The binder covers a patch of a RusA-like resolvase where a helix lies beside strands and loops. The helix presents hydrophobic side chains among lysines and an aspartate, while the strands contribute aromatic rings.

Target sequence: MTGDVHEWTQWIHKSMVLNQNRLPHWGTKNKIVKDLKVLGKVAGKQLRRRFGKVRLEVTVSYPVAWDADASNYYPTMKAYVDGMVDKPPTVKGQKQLPSRGILIDDSDKFFDGPHLTGSGERSGRKDFFRFDCRLKVLE

Starting binder, 63 residues with two helices facing the target: NEEDEREKEKRIKLLKESILAFVESMMKKREEEEEEKDRRKSSAQEFEAQEFRELIKEVLKEY

Predicted complex (target, then binder):
Amino acid sequence: MTGDVHEWTQWIHKSMVLNQNRLPHWGTKNKIVKDLKVLGKVAGKQLRRRFGKVRLEVTVSYPVAWDADASNYYPTMKAYVDGMVDKPPTVKGQKQLPSRGILIDDSDKFFDGPHLTGSGERSGRKDFFRFDCRLKVLE
Amino acid sequence: NEEDEREKEKRIKLLKESILAFVESMMKKREEEEEEKDRRKSSAQEFEAQEFRELIKEVLKEY
Repeated sequence: MTGDVHEWTQWIHKSMVLNQNRLPHWGTKNKIVKDLKVLGKVAGKQLRRRFGKVRLEVTVSYPVAWDADASNYYPTMKAYVDGMVDKPPTVKGQKQLPSRGILIDDSDKFFDGPHLTGSGERSGRKDFFRFDCRLKVLE
Repeated sequence: NEEDEREKEKRIKLLKESILAFVESMMKKREEEEEEKDRRKSSAQEFEAQEFRELIKEVLKEY
């Protein structure tokens, strides 16, 4: 329903977090992206609905006090959102099947975000980032 | 090879840790005063374990 807000906390081990300024080799990055998509798929299923348009705000808490700007973790949340959308793999020569997750796709028509801010707090769990997610239903 | 399998096992372990923490977070947010009357320690622990197992089953389909 328009105006609804959905909130949850996603914990992600530091080895599964992508930093835009310190991206690993593309092969390692692809494995991390796959794993982040799995986490996003799980989270999306718990919402148990399909939305028209949403805004995602994410507050980031770091395992250590000296971490970088929250915006550096956009690639982490982008992979996670891709998982929440859950598009089936494209099969060459066949029609693209509809997404199975919370949105038709993550284009600007359906999705505003992710918008990342730092909490100013430590995550509270060794070696884990904490992503406090707030999904606002716009349509 | 053995190195690839060890890396895969490590990744799955980290996914399980993230999913367990997520389930614990969701259970906290689902608490209600009326449901607290009906929750017993063993029932609450069993429900959390069942939800975790179901999520792990889903995750393993990807691997």

All structures and changes in binding described here come from calculation rather than measurement. Each mutant is made from the incumbent, the best design so far, and compared with it. Mutated residues belong to the binder, and the partners they touch belong to the target.

## Mutant 1

Binder Glu7 has no steady partner, Leu55 touches target Val42, and Glu58 forms salt bridges with target Lys41 and Lys45. What does p.Glu7Asp/p.Leu55Ile/p.Glu58Asp do?

Prediction: Computed affinity is about unchanged, so the incumbent stays. Asp7 pairs with target Lys31 and Ile55 adds contact with Lys45, but the shorter Asp58 loses its bridges. Gains and losses may cancel.

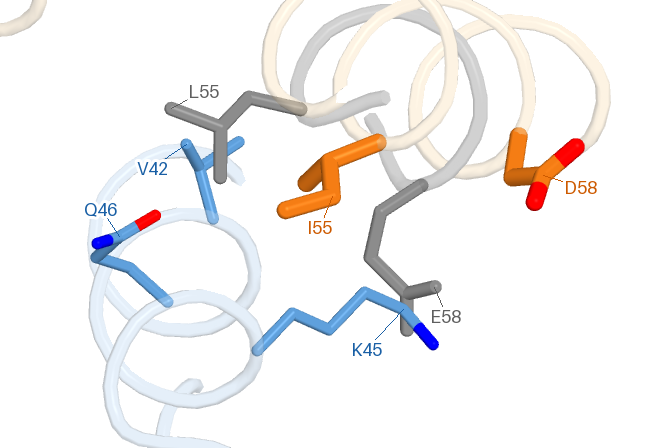
Old side chains (gray, overlaid on the new pose) and new ones (orange) for p.Leu55Ile/p.Glu58Asp, with target Val42, Lys45 and Gln46 (blue). The close-ups each come from a single predicted structure, whose polar contacts are dashed; a bond that most other predictions lack is treated as absent in the text.

## Mutant 2

Arg11 touches target Lys31, lies near Lys34 and pairs with Asp35. Glu58 pairs with Lys41 and Lys45, while Glu62 contacts Lys34, Val38 and Lys41. How does p.Arg11Glu/p.Glu58Leu/p.Glu62Ala fare?

Prediction: It is strongly disfavored by the calculation, and no reliable placement emerges. Removing salt-bridging side chains from both helices is a plausible cause.

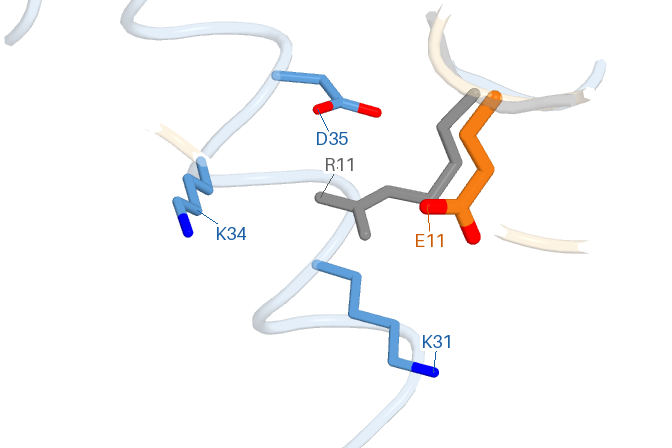
Mutation p.Arg11Glu with target Lys31, Lys34 and Asp35.

## Mutant 3

Glu17, on the first helix, rests against target Phe128. What follows from p.Glu17Gln?

Prediction: The mutation is predicted to be harmless, but is not kept. Glutamine preserves the contact, which probably needs no charge.

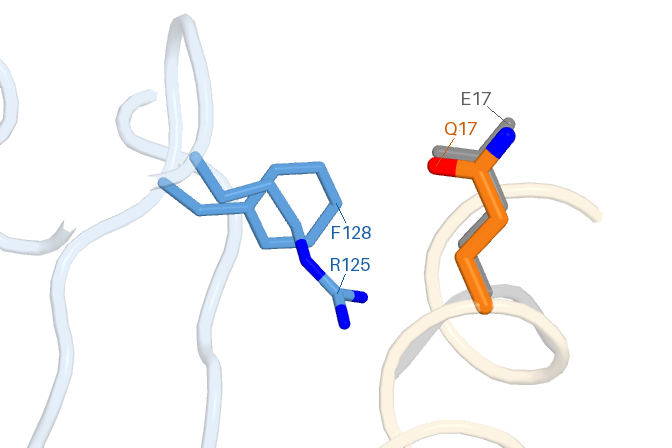
Mutation p.Glu17Gln with target Arg125 and Phe128.

## Mutant 4

Leu15, on the same helix, contacts target Met16, Asp35 and Leu39. What about p.Leu15Arg?

Prediction: Predicted affinity decreases sharply, and the binder's position becomes uncertain. A long, charged side chain probably fits poorly between methionine and leucine, despite the nearby aspartate.

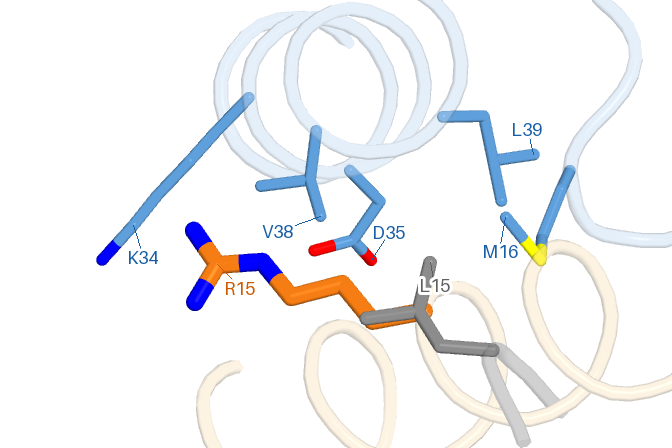
Mutation p.Leu15Arg, overlaid on the earlier pose, with target Met16, Asp35 and Leu39.

## Mutant 5

Leu15 again starts against target Met16, Asp35 and Leu39. How does p.Leu15Val compare?

Prediction: It is favored by the calculation and becomes the incumbent. Val15 keeps Met16 and Asp35 but gives up Leu39, while binder Tyr63 now leans on Asp35. A compact hydrophobic group may let the binder settle better.

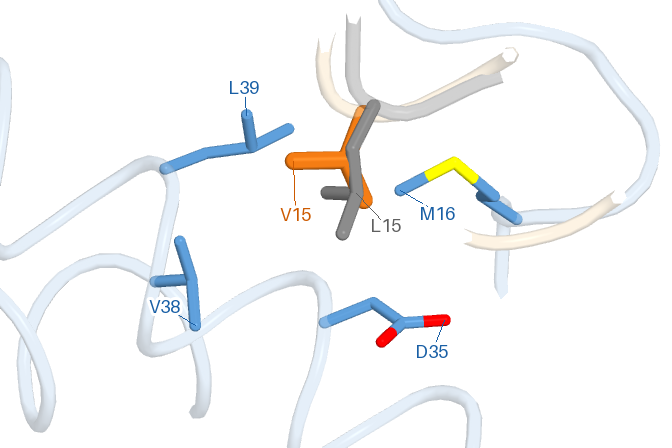
Mutation p.Leu15Val with target Met16, Asp35 and Leu39.

## Mutant 6

Val59, on the second helix, meets target Val38. What does p.Val59Ala do?

Prediction: Computed affinity holds level, and valine stays. Ala59 only grazes Val38 and Val42, and binder Ile19 loses Leu39. A bridge gained between binder Glu58 and target Lys45 may compensate.

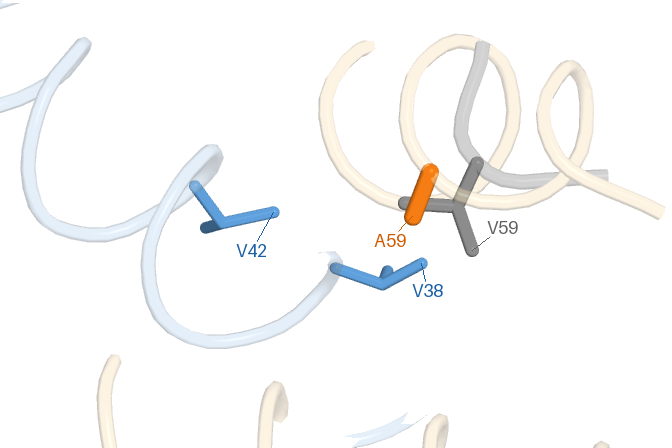
Mutation p.Val59Ala with target Val38 and Val42.

## Mutant 7

Ile19 lies against target Leu39 and Val42, Ala21 touches Trp11, and Ser25 brushes Thr9. How does p.Ile19Arg/p.Ala21Asp/p.Ser25Asn fare?

Prediction: The combination is predicted to be very harmful, leaving no dependable pose. Charges replace nonpolar groups facing hydrophobic surface, which probably makes burial costly.

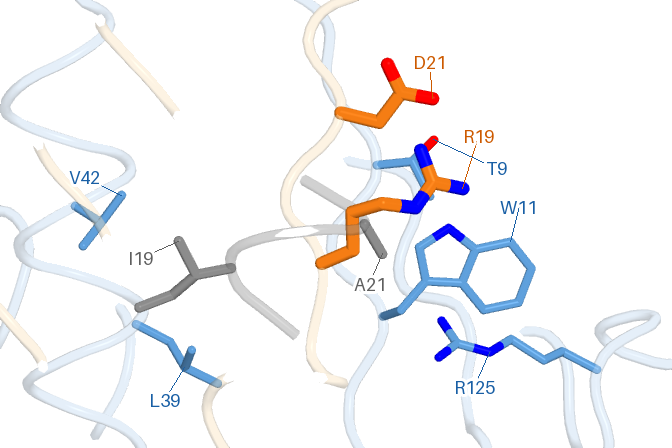
Mutations p.Ile19Arg/p.Ala21Asp with target Trp11, Leu39 and Val42.

## Mutant 8

Phe22 sits between target strand and helix, contacting Trp8, Val42, Ala43 and Gln46. What follows from p.Phe22Leu?

Prediction: The calculation has no clear preference, so phenylalanine remains. Leu22 keeps all but Gln46, and binder Met26 moves against Trp8 and Gln46. An aromatic ring seems optional here.

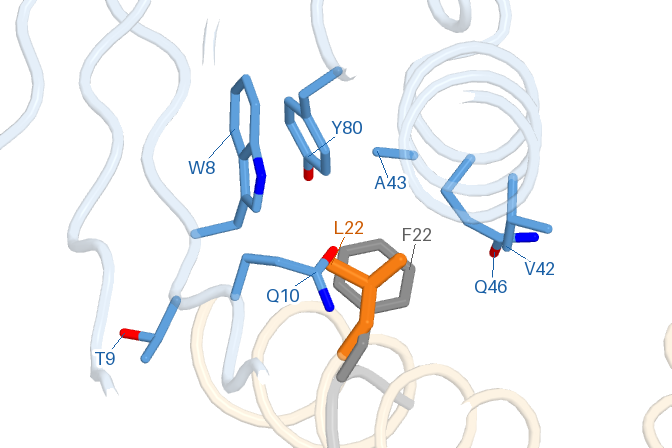
Mutation p.Phe22Leu with target Trp8, Val42, Ala43 and Gln46.

## Mutant 9

Glu17 pairs with target Arg125 in this model and touches Phe128, while Phe22 contacts Trp8, Val42, Ala43 and Gln46. Terminal Tyr63 covers Lys34, Asp35 and Val38, hydrogen bonding to Asp35. What about p.Glu17Lys/p.Phe22Leu/p.Tyr63Gly?

Prediction: Predicted affinity decreases greatly, and the binder shifts. Lys17 only skims Phe128, and Gly63 holds nothing. Leu22 is tolerated alone, so suspicion falls on the charge reversal and the lost tyrosine.

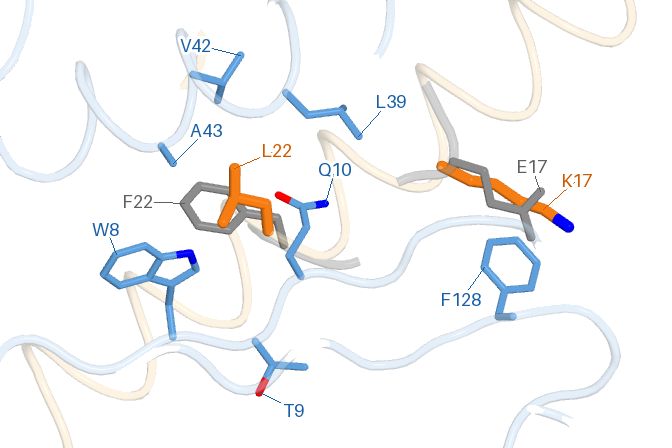
Mutations p.Phe22Leu/p.Glu17Lys with target Trp8, Val42, Ala43 and Phe128.

## Mutant 10

Arg11 contacts target Lys31 and Asp35, Lys29 grazes Glu7, and Glu51 grazes Arg48. What does p.Arg11Lys/p.Lys29Glu/p.Glu51Leu do?

Prediction: The calculation strongly disfavors it and yields no trustworthy pose. Lysine may not reproduce arginine's pairing with Asp35, or Glu29 may repel target Glu7. The effects cannot be separated.

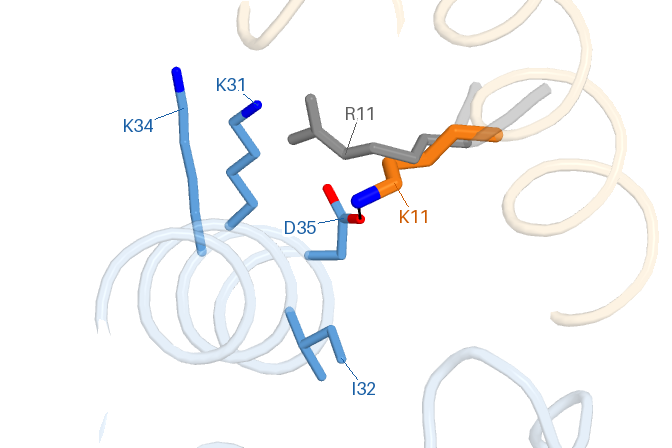
Mutation p.Arg11Lys with target Lys31, Lys34 and Asp35.

## Mutant 11

Ala21 touches target Trp11, Ser25 brushes Thr9, and Leu55 meets Val42. How does p.Ala21Met/p.Ser25Asp/p.Leu55Ile compare?

Prediction: Predicted affinity increases, and all three mutations carry forward. Met21 spans Trp11, Arg125 and Phe128, Asp25 hydrogen bonds to Trp11, and Ile55 adds Lys45. Broader coverage probably helps, though no single mutation can claim the credit.

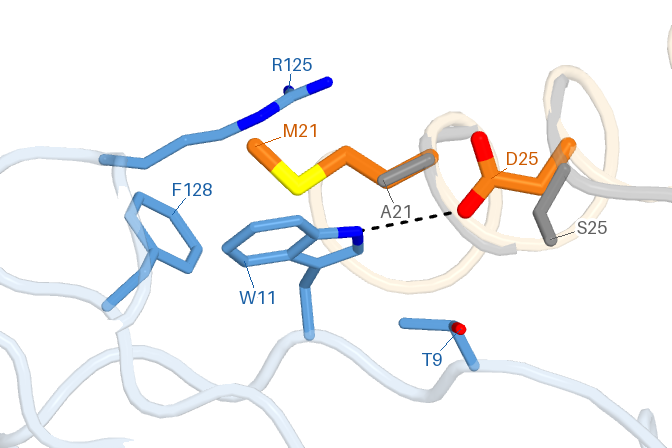
Mutations p.Ala21Met/p.Ser25Asp with target Trp11, Arg125 and Phe128.

## Mutant 12

Arg11 contacts target Lys31 and Asp35, Ile19 covers Leu39 and Val42, and Phe22 meets Trp8, Val42, Ala43 and Gln46. What follows from p.Arg11Leu/p.Ile19Gln/p.Phe22Ala?

Prediction: This is predicted to be severely harmful, with no credible docking position. Losing a salt bridge and much hydrophobic surface together is the likely reason.

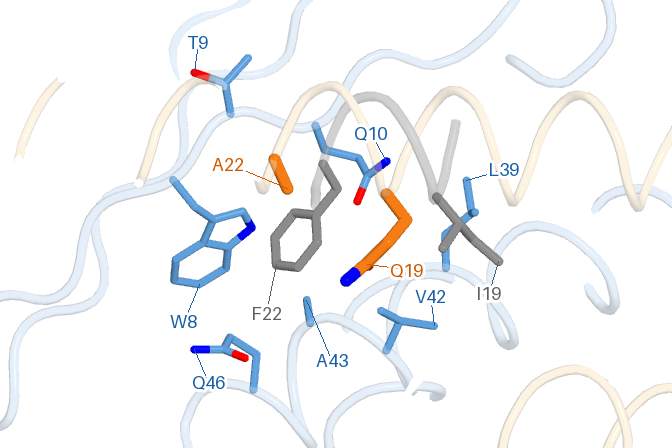
Mutations p.Phe22Ala/p.Ile19Gln, overlaid on the earlier pose, with target Trp8, Leu39 and Val42.

## Mutant 13

Met26 rests on target Gln46, while the binder's own Lys41 (in a loop) and Gln45 (on the second helix) have no steady partners. What about p.Met26Gln/p.Lys41Gly/p.Gln45Ile?

Prediction: The set is predicted to be helpful and becomes the incumbent. Gln26 hydrogen bonds to Gln46, and binder Glu62 regains contact with Val38. Matching amides may help, but Gly41 and Ile45, still without partners, could act through the binder's fold.

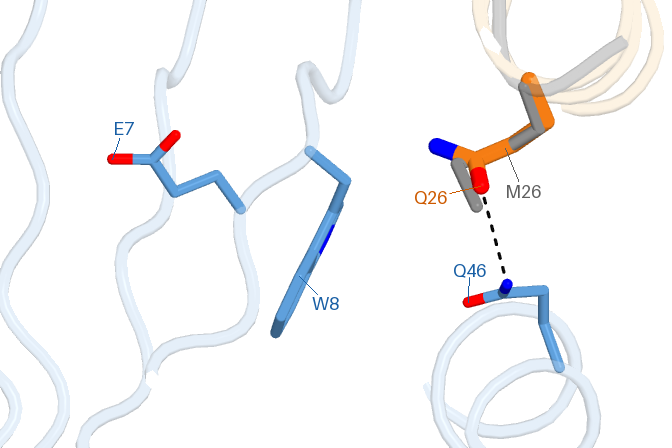
Mutation p.Met26Gln with target Trp8 and Gln46.

## Mutant 14

Lys29 now hydrogen bonds to the backbone of target Glu7. What does p.Lys29Arg do?

Prediction: Computed affinity hardly moves, and lysine stays. Arg29 keeps the bond and also lies against Glu7, so either basic donor seems adequate.

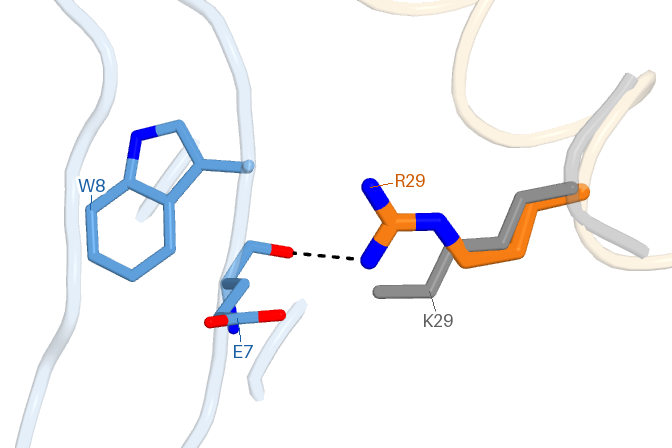
Mutation p.Lys29Arg with target Glu7 and Trp8.

## Mutant 15

Glu17 touches target Phe128, and Ile55 touches Val42 and Lys45. Glu62 contacts Val38, pairs with Lys41 and makes a backbone hydrogen bond with Lys34. How does p.Glu17Thr/p.Ile55Met/p.Glu62Phe fare?

Prediction: It is heavily disfavored by the calculation. Thr17 retains Phe128, but Met55 keeps only Val42 and Phe62 only Val38. The second helix probably suffers from losing its hold on the target's lysines.

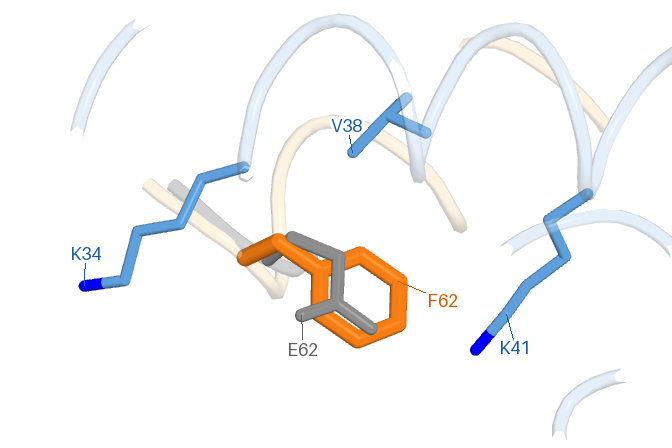
Mutation p.Glu62Phe with target Lys34, Val38 and Lys41.

## Mutant 16

Ile19 lies against target Leu39 and Val42. What follows from p.Ile19Thr?

Prediction: Predicted affinity decreases, so isoleucine stays. Thr19 keeps Val42 but loses Leu39. A smaller, more polar side chain probably covers this hydrophobic spot less well.

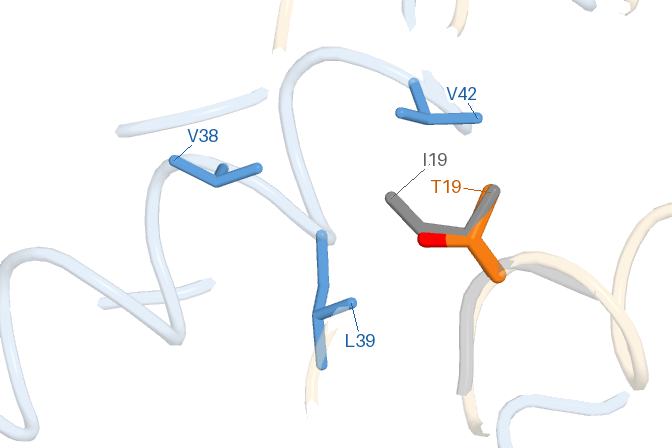
Mutation p.Ile19Thr with target Leu39 and Val42.

## Mutant 17

Ile19 covers target Leu39 and Val42, Asp25 now only brushes Thr9 and Trp11, and Val59 contacts Val38, Lys41, Val42 and Lys45. What about p.Ile19Glu/p.Asp25Leu/p.Val59Asp?

Prediction: Predicted affinity decreases steeply. Leu25 meets Thr9, and Asp59 pairs with both lysines but leaves the valines, while Glu19 stays against Leu39 and Val42. Placing acids on hydrophobic surface probably costs more than the bridges return.

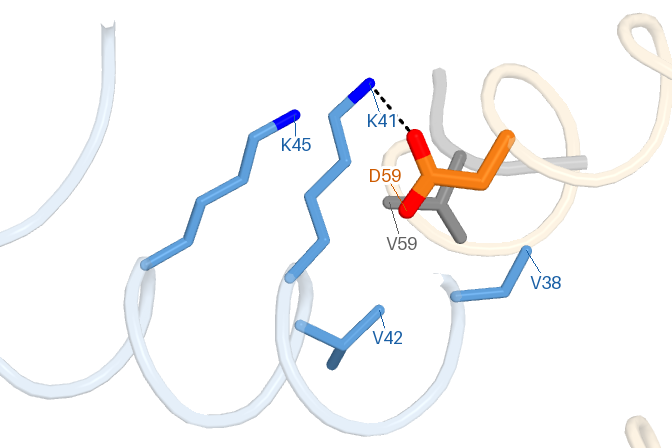
Mutation p.Val59Asp with target Val38, Lys41, Val42 and Lys45.

## Mutant 18

Val15 touches target Met16 and Asp35, Val59 contacts Val38, Lys41, Val42 and Lys45, and Glu62 holds Lys34, Val38 and Lys41. How does p.Val15Ile/p.Val59Ala/p.Glu62Gly compare?

Prediction: The mutant is predicted to be very harmful. Ile15 adds Val38, but Ala59 keeps only Lys41, and Gly62 loses every partner. Since Ala59 is tolerated in mutant 6, the helix-weakening glycine is a likely suspect, though Ile15 may contribute.

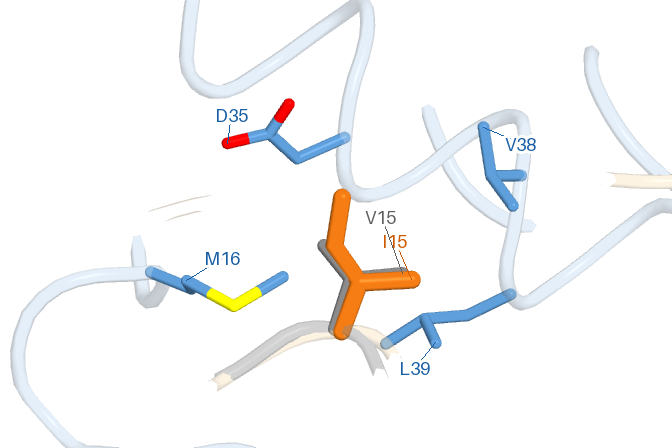
Mutation p.Val15Ile with target Met16, Asp35, Val38 and Leu39.

## What the target wants

The best design overall is mutant 13, which also inherits the mutations of mutants 5 and 11. Its modelled interface is confident, and its predicted binding is far better than the starting binder's.

Final binder: NEEDEREKEKRIKLVKESILMFVEDQMKKREEEEEEKDRRGSSAIEFEAQEFREIIKEVLKEY

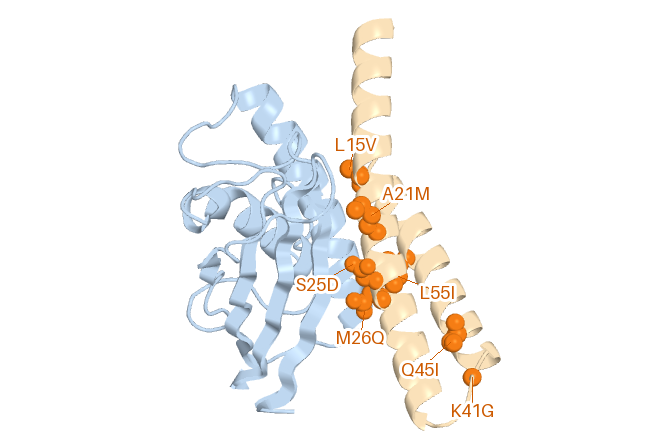
The final complex, with the target pale blue, the binder pale orange and side chains that differ from the start as orange spheres.

On the binder's first helix, the predictions favor a hydrophobic center: compact valine at 15 beside target Met16, isoleucine at 19 over Leu39 and Val42, and phenylalanine or leucine at 22 between Trp8 and Val42. They also favor Met21 across target Trp11 and Phe128, and Gln26 facing Gln46, though both arrive with other mutations. Position 17 accepts glutamate or glutamine, and 29 accepts lysine or arginine.

On the second helix, the favored design lays nonpolar Ile55 and Val59 along target Val38, Val42 and Lys45. At the edge, binder Arg11 and Tyr63 engage target Asp35, and Glu62 pairs with Lys41. Every mutant replacing one of these three is strongly disfavored, although none is tested alone.

The predictions argue against charge at binder position 15, polar or charged groups at 19, and trading hydrophobic cover or the edge salt bridges for new contacts elsewhere.